# A nanobody against a Clr5 domain-containing protein

How does one protein hold a surface that mixes oily side chains, lysines, a histidine and exposed backbone? Hydrophobic groups need cover, while polar groups need partners to replace the water they lose. That is the problem posed by this site on a Clr5 domain-containing protein from the Hypoxylaceae, and our binder is a nanobody. All structures and binding effects here are computed, and only experiments could confirm them.

The target sequence, possibly a single domain of the protein: MEAIQPPETVPTSDTRMTSMIEYRIPSYLVNPENLIRVLRENFQDNYRVKVRNDNYSISTPRKLTKSELIMCH

The starting nanobody: QVQLQESGGGLVQAGDSLRLSCTTSGSTSNIIIMGWFRQAPGEEREFGASITTGGSTRYADSVKGRFTISRDNAKNTVYLQMNSLKAEDTAVYYCAAARVTGSTLVIGMDYWGQGTQVTVSS

In silico complex, binder last:
Amino acid sequence: MEAIQPPETVPTSDTRMTSMIEYRIPSYLVNPENLIRVLRENFQDNYRVKVRNDNYSISTPRKLTKSELIMCH
Amino acid sequence: QVQLQESGGGLVQAGDSLRLSCTTSGSTSNIIIMGWFRQAPGEEREFGASITTGGSTRYADSVKGRFTISRDNAKNTVYLQMNSLKAEDTAVYYCAAARVTGSTLVIGMDYWGQGTQVTVSS
């Protein structure tokens, strides 16, 4: 399945966000309160976090930087 | 690549202390977190402690208050000070390191040492 509808979901904010990336961080690498704080600081409400087994599955407009990941510890 | 070398394991009695060391070598600039894990016979490997390059630390509840992770950046070495050891702490202890690259979509512990045996007799 390759059909994606990135630009039709939100009018003006969609034109500023064309794609999200998904990645996983093992739960032993992050403090969940710090993770949420860092995500809100950098992306406001434009992120998603799911718990999957021993991992957090994170969707953001760009990868967290090294400094940002350290702050999630 | 990155190499991790543990040392300091051995046989001790309950109540004793022991300090493990983990020295890193190679291309370490992208390493952001190092940690210690352990695996007892017949058990899954479990998280013990972790430390960031900035000195922030995390501990599993089972070791909190007894174990201390620390870092000497000049020596590229991370330590695990283990106090008040119990028979339940008997395990192979592994050093591990997590890196971040611009192309990686999965973030986790990418490098593992060979393990060092810690045996606590009662």
């Amino acid at each position: 399945m390759e059909a994606i509808q990135p630009p039709e979901t939100v009018p003006t904010s969609d034109t500023r966000m064309t794609s999200m990336i998904e990645y996983r961080i093992p739960s032993y690498l992050v403090n969940p309160e710090n993770l949420i704080r860092v995500l809100r600081e950098n992306f406001q409400d434009n992120y998603r976090v799911k718990v999957r087994n021993d991992n957090y599955s994170i969707s953001t407009p760009r990868k967290l930087t090294k400094s940002e990941l350290i702050m999630c510890h | 690549q990155v190499q991790l070398q543990e040392s300091g394991g051995g046989l001790v009695q309950a109540g004793d202390s022991l300090r493990l060391s983990c020295t890193t070598s190679g291309s370490t600039s992208n390493i952001i977190i190092m940690g210690w894990f352990r695996q007892a016979p017949g058990e899954e490997r479990e998280f013990g402690a972790s430390i960031t390059t900035g000195g922030s630390t995390r501990y599993a509840d089972s070791v909190k208050g007894r174990f201390t992770i620390s870092r000497d950046n000049a020596k590229n070495t991370v330590y695990l000070q283990m106090n008040s050891l119990k028979a339940e702490d008997t395990a192979v202890y592994y050093c591990a390191a997590a890196r971040v690259t611009g192309s990686t979509l999965v973030i986790g512990m990418d490098y593992w040492g060979q393990g060092t045996q810690v045996t606590v007799s009662s």

Numbering runs sequentially along each chain, without an antibody scheme. At the start, the binder's Phe37, Phe47 and Met109 lie against the target's Tyr28, its CDR1 loop meets the helix bearing Lys66, and its CDR2 serines hydrogen-bond to the target's His73. Each step changes the binder and is compared with the current lead, initially this starting design.

## CDR3 and its companion loops

Is the binder predicted to attach better with valine in place of Leu105? No, about as before. The shorter CDR3 side chain rests against the target's Tyr23 and Lys63, which leucine only grazes, but this earns no clear advantage, so leucine stays.

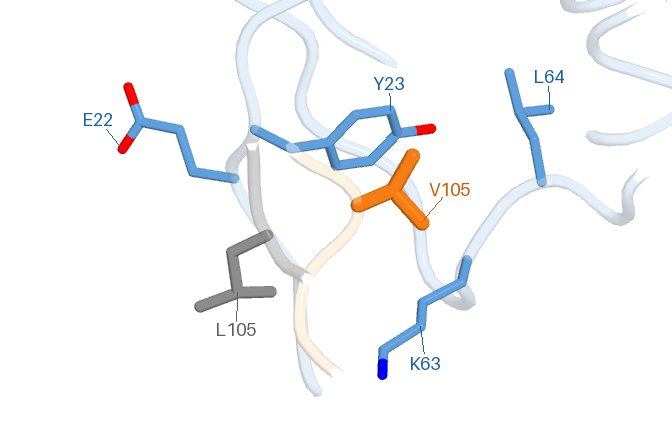
Valine in place of Leu105 near the target's Tyr23 and Lys63, with the old side chain gray, the new one orange and target residues blue. The close-ups each come from a single predicted structure, whose polar contacts are dashed; some don't hold up in repeat predictions, and the text doesn't count them.

Is a variant with arginine in place of Thr53 and threonine in place of Ser103 expected to bind worse? Yes, worse. In the lead, Thr53 in CDR2 brushes the target's Ile70, and the backbone of Ser103 in CDR3 hydrogen-bonds to the target's Lys63. The variant cannot be placed reliably, and neither change can be singled out.

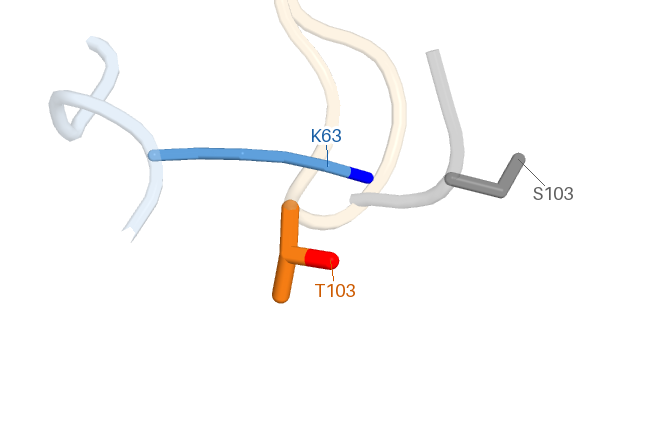
Threonine in place of Ser103 near the target's Lys63, with the variant laid onto the earlier pose.

Which way does predicted binding move with aspartate in place of Gly102? Sharply upward, and this becomes the current lead. Glycine makes no lasting contact, while aspartate just reaches the target's Lys63. Elsewhere, the binder's Asn30 gains a hydrogen bond to the target's Lys66, and its Ile33 leaves the target's His73. A negative charge near lysines may help, as may a less floppy CDR3.

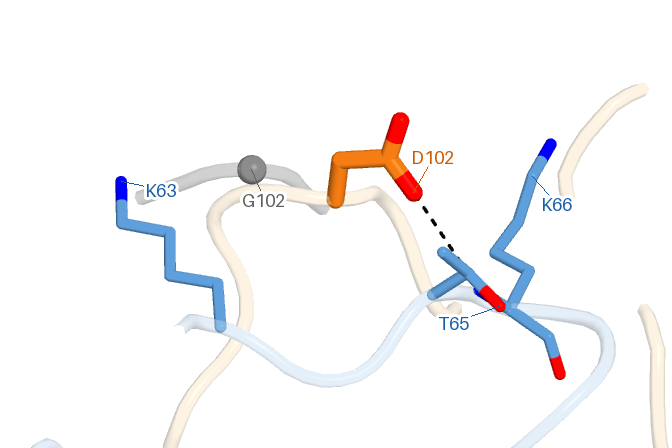
Aspartate in place of Gly102 near the target's Lys63, Thr65 and Lys66.

Do valine in place of Ile51 and proline in place of Asp102 improve modelled attachment? No, it is far weaker. Old and new residues alike only skim the target, position 51 at His73 and position 102 at Lys63, but the binder's Asn30 loses its bond to Lys66. Removing the aspartate is a plausible cause, though the valine may contribute.

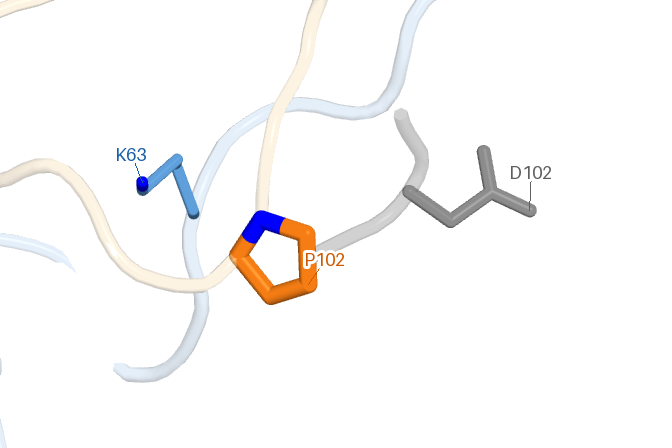
Proline in place of Asp102 near the target's Lys63, with the old binder laid onto the new pose.

## In and around CDR2

Should we expect worse binding with glycine in place of Ser56? Yes, far worse. Serine hydrogen-bonds to the target's His73, whereas glycine has no side chain to offer, and the modelled binding position becomes uncertain.

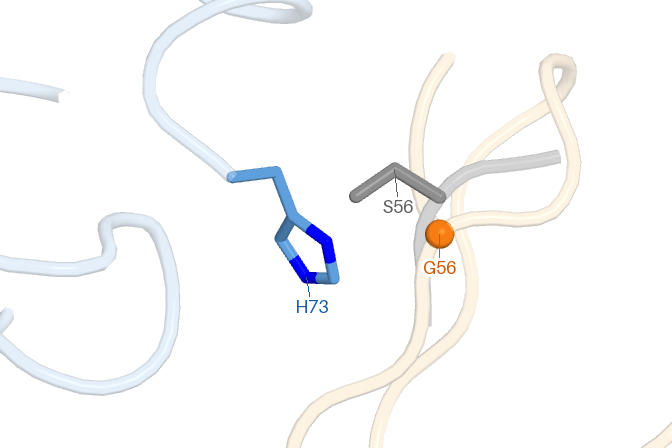
Glycine in place of Ser56 beside the target's His73.

Where does the prediction go with tyrosine in place of Ser50 and glutamine in place of Val100? Steeply downward, with no dependable arrangement of the complex. In the lead, Ser50 also hydrogen-bonds to the target's His73, and Val100 in CDR3 lightly meets the target's Lys66 and Leu69. Tyrosine may be too bulky, but the two effects cannot be separated.

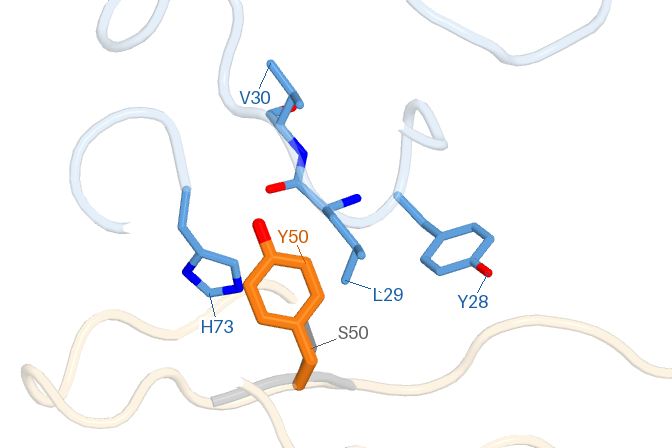
Tyrosine in place of Ser50 near the target's Tyr28, Leu29, Val30 and His73, with the variant laid onto the earlier pose.

Does valine in place of Gly54 give better predicted attachment? Yes, better, and the change is carried forward. Where glycine has no regular partner, valine settles against the target's Ile70, probably shielding some of that hydrophobic helix surface from water.

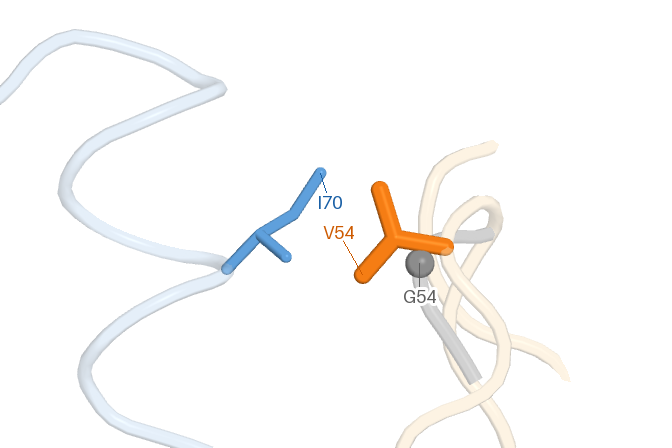
Valine in place of Gly54 beside the target's Ile70.

Is alanine in place of Ser56 expected to weaken binding? Yes, greatly. The hydrogen bond to the target's His73 gives way to a faint touch. Alanine is serine without its hydroxyl, so that group appears to matter.

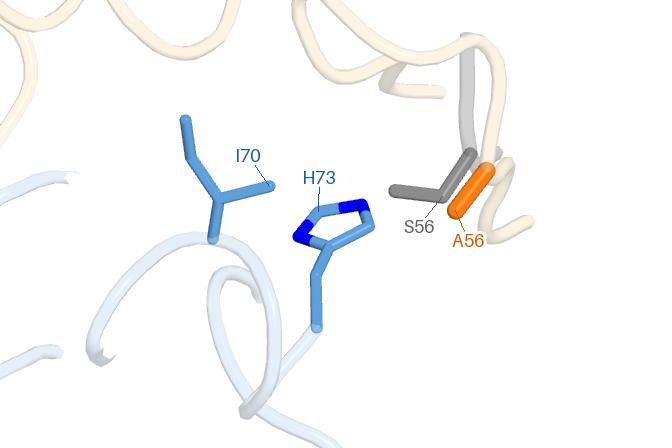
Alanine in place of Ser56 near the target's Ile70 and His73.

In which direction does glycine in place of Ser103 shift computed binding? Neither, to any clear degree, so the lead stands. By now this CDR3 serine only brushes the target's Lys63, as does glycine, which suggests that the side chain contributes little.

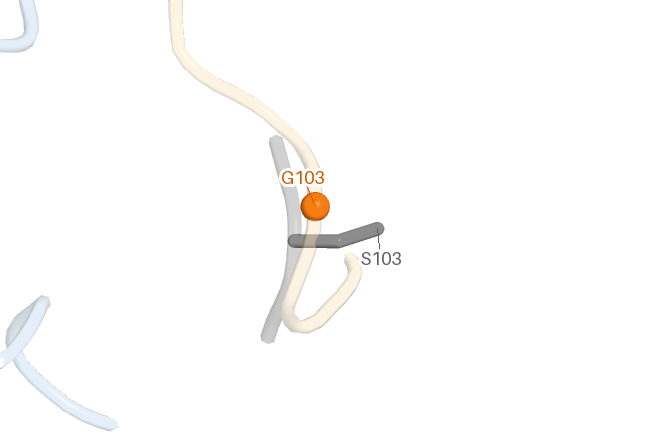
Glycine in place of Ser103, with no target residue close enough to draw.

Is attachment predicted to improve with phenylalanine in place of both Ile51 and Ser56? No, it falls a long way, and no trustworthy placement emerges. The lead's Ile51 is only marginally in contact with the target's His73, while Ser56 bonds to it. Losing that hydroxyl could suffice, though either ring might also crowd the loop.

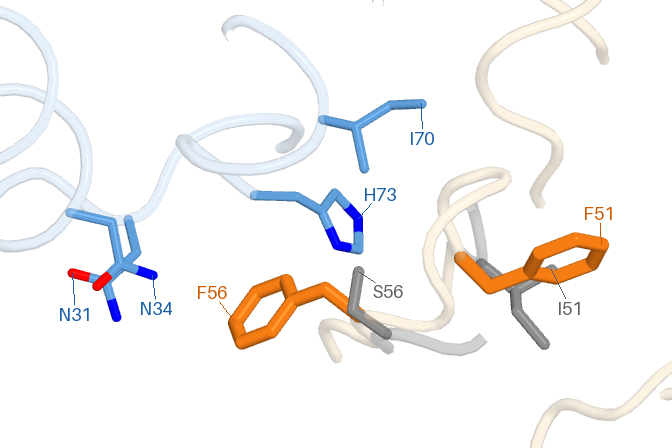
Phenylalanine in place of Ile51 and Ser56 near the target's Asn31, Ile70 and His73, with the variant laid onto the earlier pose.

Will threonine in place of Ser56 bind worse in the model? Yes, though the loss is smaller than with alanine or glycine. Threonine leans on the target's His73 without the hydrogen bond, and added contacts from the binder's Ile33 and Met109 do not compensate. Its extra methyl may keep the hydroxyl from lining up.

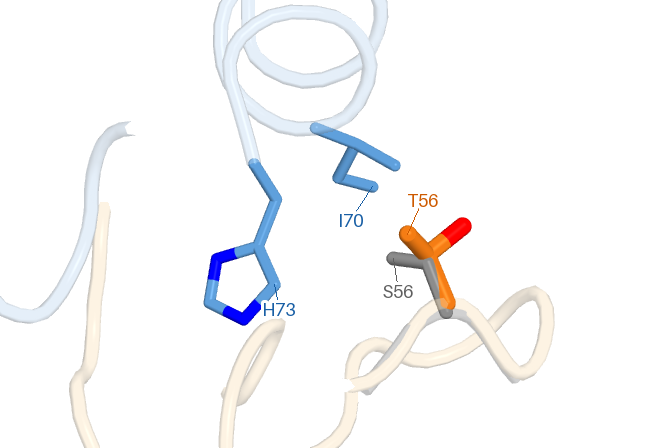
Threonine in place of Ser56 near the target's Ile70 and His73.

Which way does histidine in place of Thr57 send the prediction? Downward. Both residues make only glancing contact with the target's His73, while the binder's Ile107 and Met109 gain contact with the target's Pro26 and Tyr28, respectively. The contacts do not explain this loss.

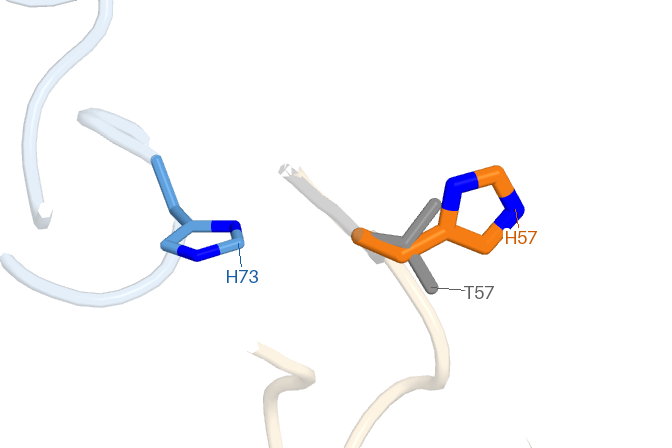
Histidine in place of Thr57 near the target's His73.

## Around the target's Lys63 and Lys66

Does phenylalanine in place of Ile32 strengthen modelled attachment? No, it is about the same, and isoleucine stays. In CDR1, the ring keeps isoleucine's contacts with the target's Lys66 and Ile70 and adds Leu69. The binder's Val100 also draws closer to this helix, but the hydrogen bond to Lys66 passes from the binder's Asn30 to its Ser29 backbone. These shifts seem to cancel.

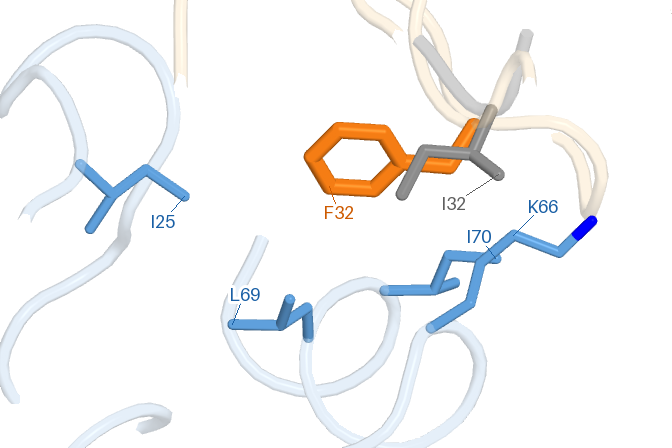
Phenylalanine in place of Ile32 among the target's Ile25, Lys66, Leu69 and Ile70.

Is aspartate in place of Thr104 predicted to bind worse? Yes, worse. The backbone hydrogen bond to the target's Lys63 survives, and the binder's Met109 gains contact with the target's Tyr28, so the cause is unclear. A nearby lysine evidently does not guarantee that an acid helps.

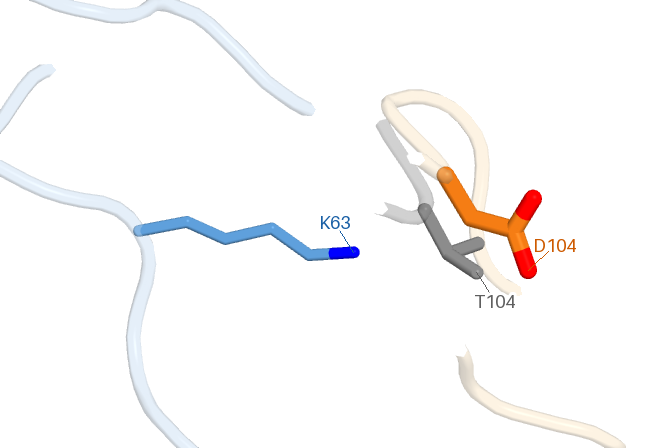
Aspartate in place of Thr104 beside the target's Lys63.

How does computed binding respond to tryptophan in place of Val100? It declines. Tryptophan presses against the target's Thr65, Lys66 and Leu69, where valine makes only light contact. However, the binder's Asn30 loses its bond to Lys66, and its Arg58 loses its bond to the target's Tyr28 backbone. The large ring may nudge the whole binder aside.

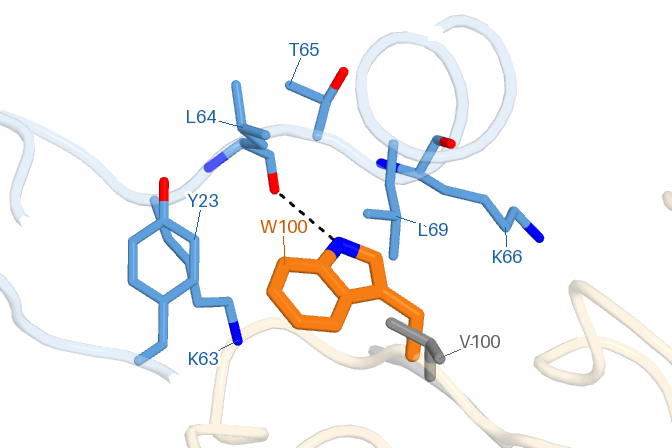
Tryptophan in place of Val100 near the target's Lys63, Thr65, Lys66 and Leu69.

## The target's strand and short helix

Is the binder expected to attach better with histidine in place of Arg58? No, far less well. This CDR2 arginine hydrogen-bonds to the backbone of the target's Tyr28 and Val30 and lies along Leu29, Val30, Asn31 and His73. Histidine merely rests against Tyr28 and His73, probably lacking the reach to make those bonds.

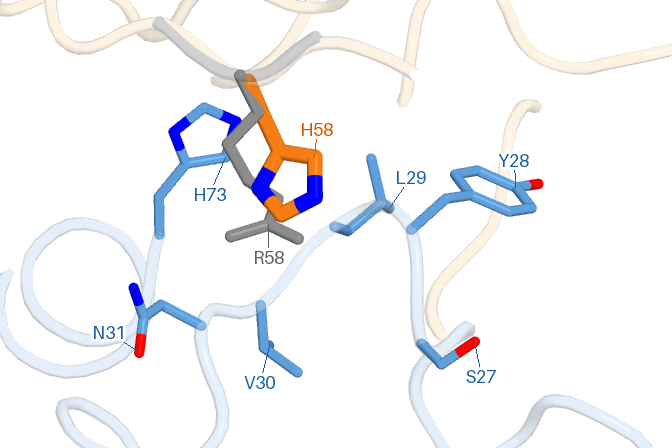
Histidine in place of Arg58 near the target's Tyr28, Leu29, Val30, Asn31 and His73.

Does tryptophan in place of Leu105 worsen predicted binding? Yes, by a wide margin. The backbone pairing with the target's Arg24 persists, but the side chain trades the target's Tyr23 for Ile21. Despite some added packing elsewhere, the binder's Arg58 and Thr101 lose hydrogen bonds to the target's Tyr28 and Lys63, respectively. Since valine was tolerated earlier, bulk is the likely trouble.

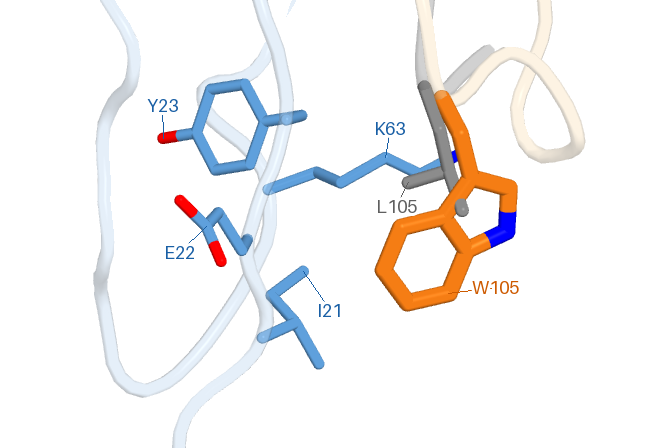
Tryptophan in place of Leu105 near the target's Ile21, Tyr23 and Lys63.

Which way does the prediction move with proline in place of Ser103? Far downward. The faint contact with the target's Lys63 disappears, and the binder's Arg58 again loses its bond to the target's Tyr28. Because glycine is tolerated here, proline's constrained backbone probably distorts CDR3.

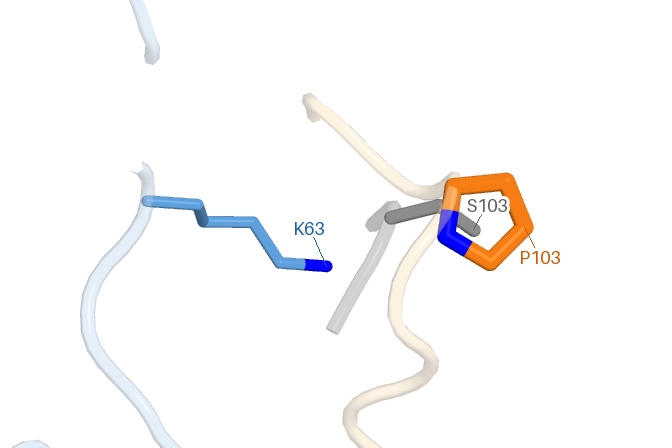
Proline in place of Ser103 near the target's Lys63.

Do valine in place of Ala98 and phenylalanine in place of Met109 improve modelled attachment? Yes, and both are kept. In CDR3, valine just reaches the target's Leu29, which alanine does not, and phenylalanine sits against the target's Tyr28 and Leu29, which methionine only grazes. The binder's Val100 and Leu105 also gain packing, while its Arg58 loses some. Fuller hydrophobic cover is a reasonable explanation, but the credit belongs to the pair.

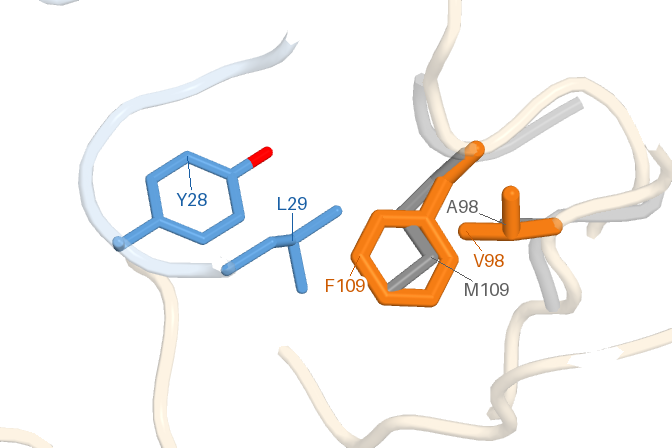
Valine in place of Ala98 and phenylalanine in place of Met109 near the target's Tyr28 and Leu29.

## What the target asks of a binder

The best design carries Val54, Val98, Asp102 and Phe109. Its modelled interface is confident, and its predicted binding is far better than at the start.

Its sequence: QVQLQESGGGLVQAGDSLRLSCTTSGSTSNIIIMGWFRQAPGEEREFGASITTVGSTRYADSVKGRFTISRDNAKNTVYLQMNSLKAEDTAVYYCAAVRVTDSTLVIGFDYWGQGTQVTVSS

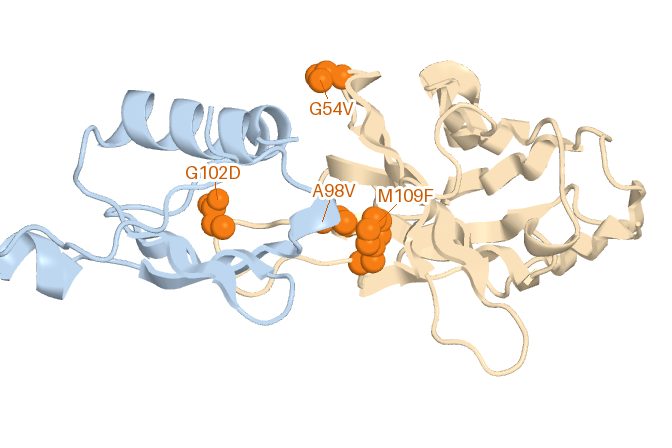
The whole final complex, with the target pale blue, the binder pale orange and side chains that differ from the start as orange spheres.

The predictions favor hydrophobic cover for both of the target's helices. The binder's Phe37, Phe47 and Phe109 surround the target's Tyr28, with Val98 near Leu29, while the binder's Ile32, Val54 and Val100 cover the helix bearing Lys66, Leu69 and Ile70.

They also favor precisely placed polar groups: serine at binder position 56, alongside Ser50, for the target's His73, and arginine at 58 for the backbone of the target's Tyr28 and Val30. CDR3 does well with aspartate at 102 and a modest aliphatic side chain at 105, in a loop whose backbone bonds to the target's Lys63 and Arg24.

They disfavor replacing Ser56 or shortening Arg58, as well as tryptophan at 100 or 105, proline at 103, aspartate at 104 and histidine at 57. In these models, extra contact tends to pay only when the surrounding hydrogen bonds survive.